Client: A phenylalanine in a loop marks the site on my target, a DUF424 domain-containing protein. My binder is a nanobody, numbered sequentially along the chain.

Target: MFSYNLFEQGSDRMLAVCDDDIIGKSFGTGDIEITVSEFYAGKKTGEKEILDIARRSTIINAVGNRIVNLLIKNGLVESSSVLDIGGVKHAQVVST

Starting nanobody: EVQLVESGGGLVQAGDSLRLSCTASGRIPRNPNMAWFRQAPGKEREFVSVILTYFGITDYADSVRGRFSISADSAKNTVYLQMNSLKPEDTAVYYCAVEGRESYVPRRSLGAYDHWGQGTQVTVSS

Consultant: That is the target's Phe39, which meets the binder's Ile57 in CDR2 and Val105 and Pro106 in CDR3. Every structure and outcome here is computed, not measured.

Client: The first step changes the binder's Arg30 to Tyr, Phe55 to Ile and Tyr104 to Trp. What happens?

Consultant: Arg30, in CDR1, makes no lasting contact. Phe55, in CDR2, lies against the target's Phe7, Glu8, Gln9, Asp12, Met14 and Ile59. Tyr104, in CDR3, touches Met14, Ile59, Gln92 and Val94, with backbone hydrogen bonds involving Asn61 and Gln92. The variant ranks far worse and has no reliable placement. Reshaping both aromatic contacts may be responsible, but no substitution is isolated.

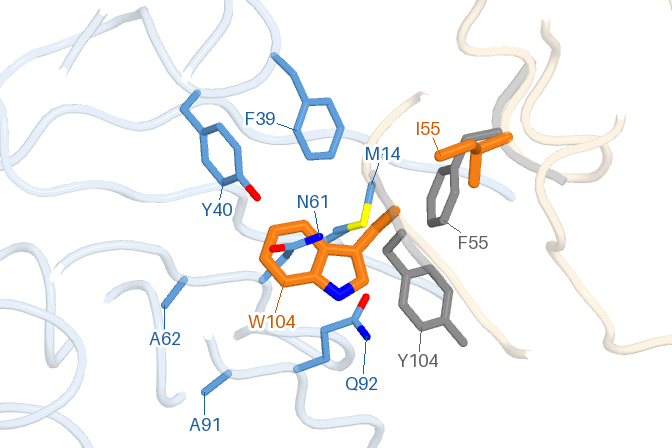
Phe55 to Ile and Tyr104 to Trp, overlaid on the earlier pose near the target's Met14, Phe39 and Gln92, with old side chains gray, new ones orange and target residues blue. Here and below, any dashes link polar atoms that lie close in one sampled model; a bond that most other predictions lack is treated as absent in the text.

Client: What about Leu52 to Gln?

Consultant: This CDR2 leucine only grazes the target's Met14. The substitution comes out ahead in the prediction and becomes the parent sequence. Gln52 has no stable contact, while Val105 gains the target's Asn61 and Tyr104 loses its hydrogen bond there. The benefit may be indirect.

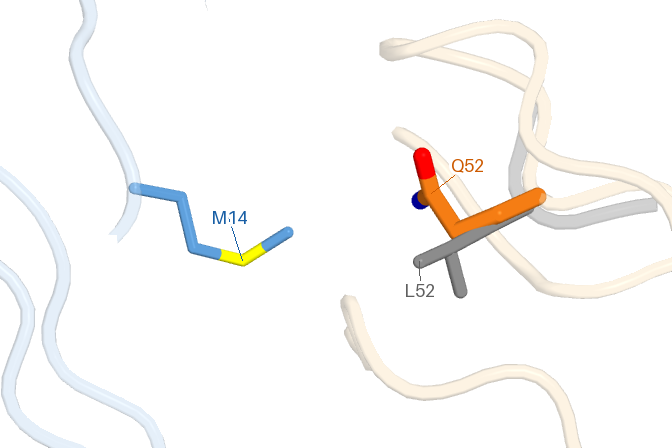
Leu52 to Gln beside the target's Met14.

Client: Tyr54 to Ile with Phe55 to Leu?

Consultant: Tyr54, in CDR2, packs against and hydrogen-bonds to the target's Gln9 and Asp12, while Phe55 covers the neighboring strand surface. The pair ranks far worse, with no dependable pose. Aliphatic side chains probably replace neither the flat rings nor the tyrosine hydroxyl.

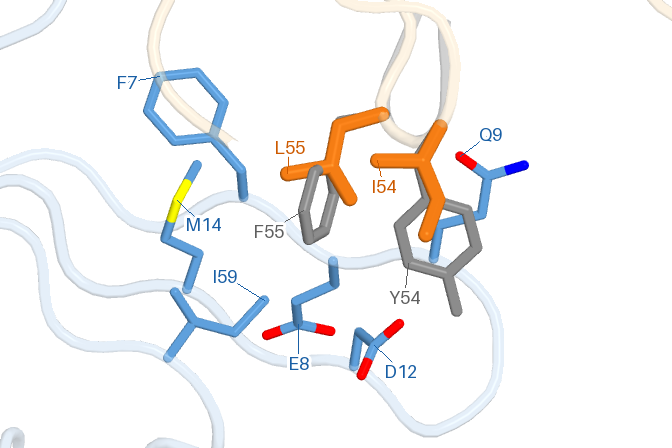
Tyr54 to Ile and Phe55 to Leu near the target's Gln9, Asp12 and Met14.

Client: And Tyr54 to Ser, Phe55 to Leu and Glu102 to Asp?

Consultant: The same rings are involved, plus a CDR3 glutamate that brushes the target's Gln92. This falls far behind the parent sequence, its placement unresolved. Serine has a hydroxyl but presumably lacks tyrosine's reach.

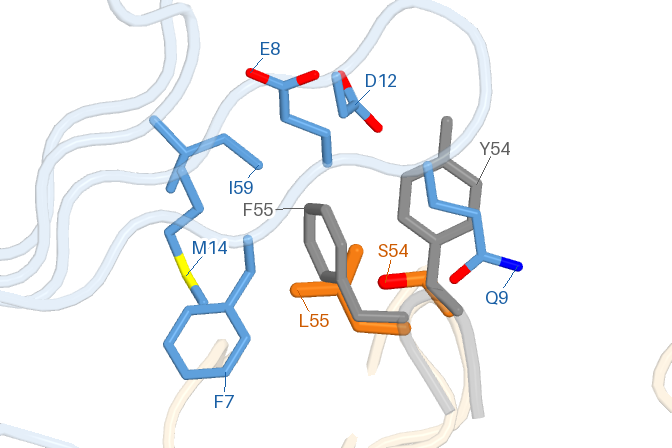
Tyr54 to Ser and Phe55 to Leu near the target's Phe7, Gln9 and Asp12.

Client: How do Val105 to Ile and Leu110 to Glu fare?

Consultant: Val105 rests on the target's Phe39 and Asn61, while Leu110, also in CDR3, has no regular partner. The ranking is about level, so the parent sequence stays. Ile105 keeps the same contacts and Glu110 finds none, suggesting room for an extra carbon at 105.

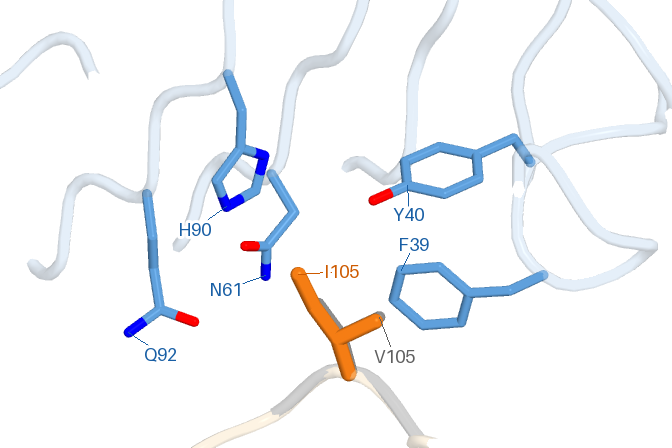
Val105 to Ile beside the target's Phe39 and Asn61.

Client: Tyr54 to Thr with Phe55 to Leu?

Consultant: These rings hold the target's strand surface around Gln9 and Asp12. The design comes out far behind, without a settled pose. All these Tyr54 replacements accompany Leu55, so their separate costs are unknown.

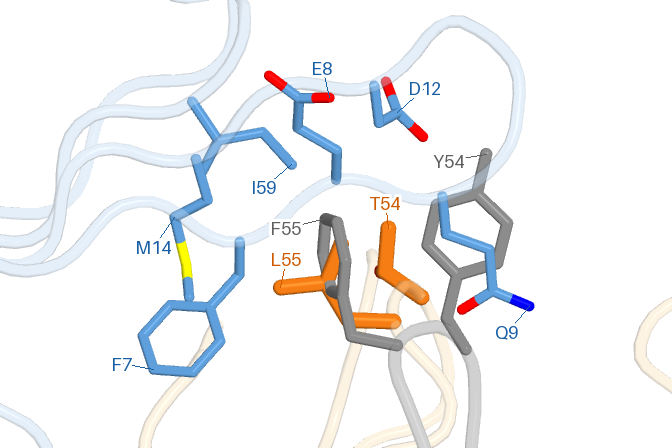
Tyr54 to Thr and Phe55 to Leu near the target's Gln9, Asp12 and Ile59.

Client: Next are Gln52 to Arg, Tyr104 to Phe and Leu110 to Arg.

Consultant: Of these, only Tyr104 consistently touches the target, at Met14 and Ile59. The combination ranks far worse. Its pose is uncertain, so contacts cannot identify the cause.

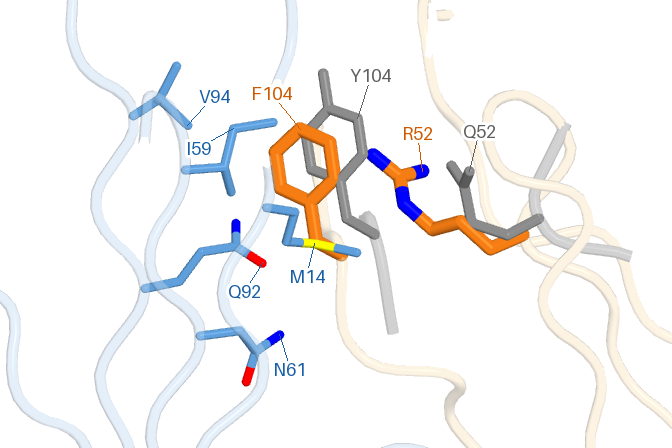
Gln52 to Arg and Tyr104 to Phe, with the target's Met14, Ile59 and Gln92.

Client: And Gln52 to Arg alone?

Consultant: Gln52 has no steady hold on the target. Even so, the prediction puts this far behind, with no trustworthy pose. Arginine's length and charge may disturb the binder's loops, and could account for the previous result.

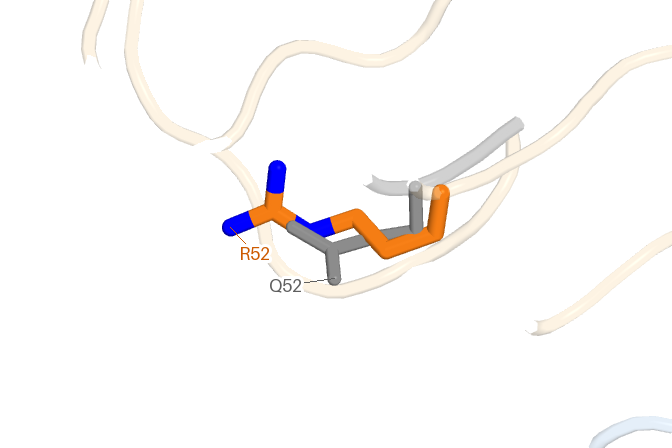
Gln52 to Arg, with no target residue close enough to draw.

Client: What of Phe55 to Thr, Ile57 to Val and Val105 to Leu?

Consultant: Phe55 covers the patch around the target's Met14, Ile57 touches Phe7 and Phe39, and Val105 meets Phe39 and Asn61. The result ranks far worse and cannot be placed reliably. Lost hydrophobic surface in CDR2 is a plausible cause, though not isolated.

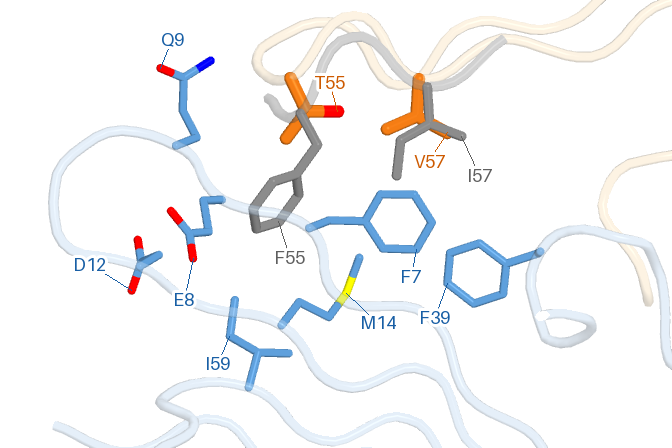
Phe55 to Thr and Ile57 to Val, overlaid on the earlier pose near the target's Phe7, Met14 and Phe39.

Client: Phe55 to Tyr?

Consultant: The ring spans the target's Phe7, Glu8, Gln9, Asp12, Met14 and Ile59. Adding a hydroxyl leaves the design far behind. Tyr55 keeps those contacts except Asp12, and Val105 picks up the target's Tyr40. The patch seems to suit a purely nonpolar ring.

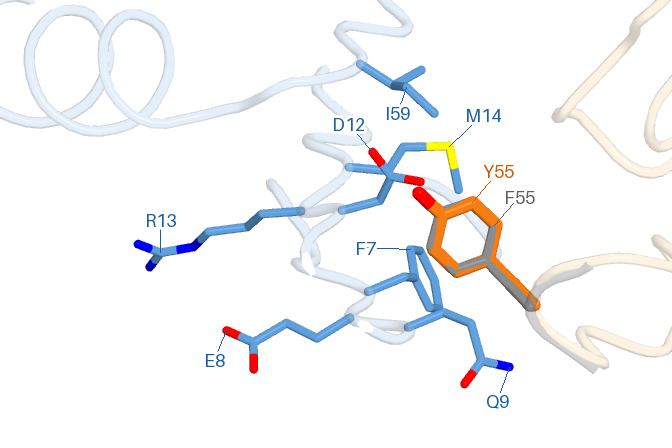
Phe55 to Tyr among the target's Phe7, Asp12, Met14 and Ile59.

Client: Tyr54 to Ala, Ile57 to Pro and Tyr104 to Glu?

Consultant: Tyr54 bonds to the target's Gln9 and Asp12, Ile57 meets Phe7 and Phe39, and Tyr104 lies on Met14 and Ile59. Together the substitutions rank far worse, leaving the pose undefined. Losing a ring, constraining the backbone and placing charge by hydrophobic residues could each contribute.

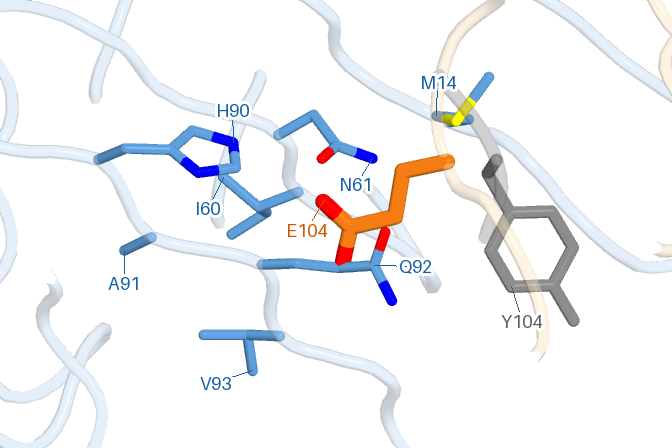
Tyr104 to Glu, overlaid on the earlier pose near the target's Met14, Asn61 and Gln92.

Client: Tyr104 to Phe, Leu110 to Arg and Gly111 to Lys?

Consultant: Tyr104 sits on the target's Met14 and Ile59, Leu110 has no fixed partner, and Gly111, in CDR3, skims the target's Asp31. This set ranks better and becomes the parent sequence. Phe104 retains the packing, Arg110 makes no stable contact, and Lys111 forms a salt bridge with Asp31. That charge pairing may help, though the credit cannot be divided.

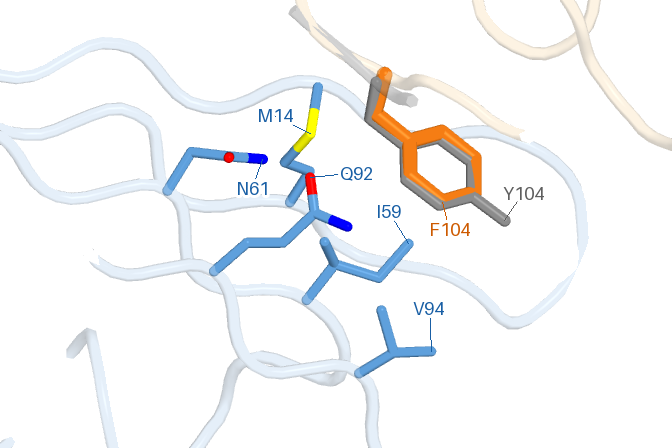
Tyr104 to Phe beside the target's Met14 and Ile59.

Client: What does Gln52 to Arg do in this background?

Consultant: Gln52 still lacks a regular target contact. The variant comes out far behind, again without a credible pose, which suggests a problem within the binder.

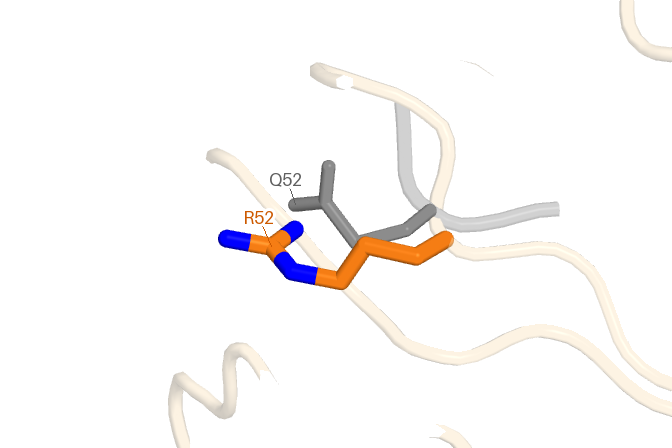
Gln52 to Arg, with no target residue near enough to show.

Client: Val105 to Tyr?

Consultant: Valine nestles against the target's Phe39 and Asn61. Tyrosine ranks far worse, although it keeps both and reaches His90. Since isoleucine seemed tolerated, the ring may be too bulky.

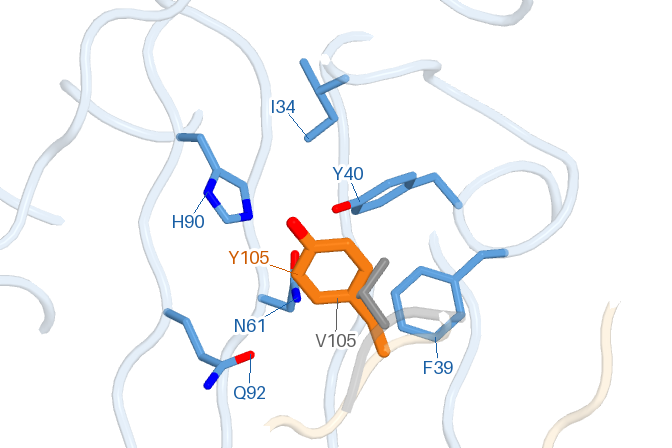
Val105 to Tyr among the target's Phe39, Asn61 and His90.

Client: Gly56 to Arg?

Consultant: This CDR2 glycine makes no lasting target contact. The ranking hardly moves, and the parent sequence stands. Arg56 finds no partner either, probably facing solvent.

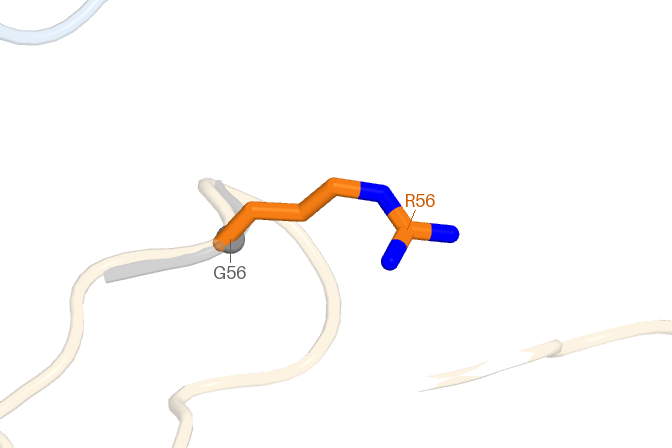
Gly56 to Arg, with no target residue within drawing range.

Client: And the binder's Asn31 to Asp with Arg107 to Phe?

Consultant: Neither Asn31 in CDR1 nor Arg107 in CDR3 steadily engages the target. The pair comes out ahead and is carried forward. The pose shifts: Phe107 packs against the target's Phe39, Pro106 gains Ile34 and Ile85, and framework Arg65 forms a salt bridge with Glu38. Phe104 leaves Met14 and Ile59, and Val105 leaves Phe39. The binder's Asp31 stays unengaged, so aromatic packing is the likelier explanation, though it is not tested alone.

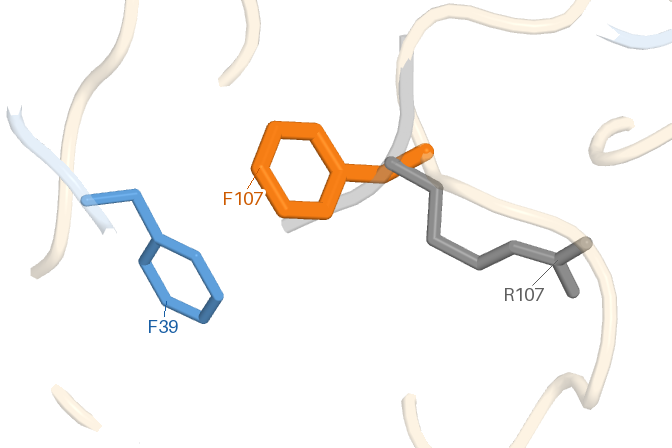
Arg107 to Phe beside the target's Phe39, with the old binder overlaid on the new pose.

Client: Which design is best overall?

Consultant: That one, combining Asn31 to Asp, Leu52 to Gln, Tyr104 to Phe, Arg107 to Phe, Leu110 to Arg and Gly111 to Lys. It ranks far better than the start, with a confidently predicted interface.

Final nanobody: EVQLVESGGGLVQAGDSLRLSCTASGRIPRDPNMAWFRQAPGKEREFVSVIQTYFGITDYADSVRGRFSISADSAKNTVYLQMNSLKPEDTAVYYCAVEGRESFVPFRSRKAYDHWGQGTQVTVSS

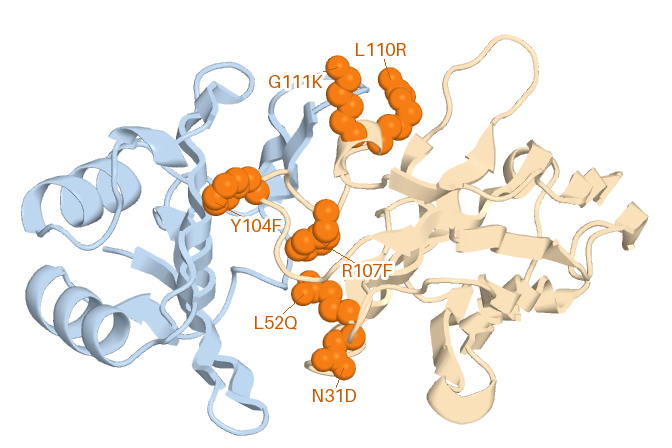
The final complex, target pale blue and binder pale orange, with side chains that differ from the start as orange spheres.

Client: So what does this target want?

Consultant: In CDR2, the predictions favor Tyr54 hydrogen-bonding to the target's Gln9 and Asp12, Phe55 covering the patch around Met14 and Ile59, and hydrophobic Ile57 against Phe7 and Phe39. In CDR3, they favor Phe104 by the target's Gln92, compact nonpolar residues at 105 and 106 against Ile32, Ile34 and Ile85, and an aromatic at 107 on Phe39.

Positive side chains suit the acidic loop residues: in the final model, Arg110 forms the salt bridge to the target's Asp31, both it and Lys111 make backbone hydrogen bonds there, and Arg65 pairs with Glu38. The predictions prefer glutamine at binder position 52 and argue against arginine there, tyrosine at 55 or 105, and removing the CDR2 rings.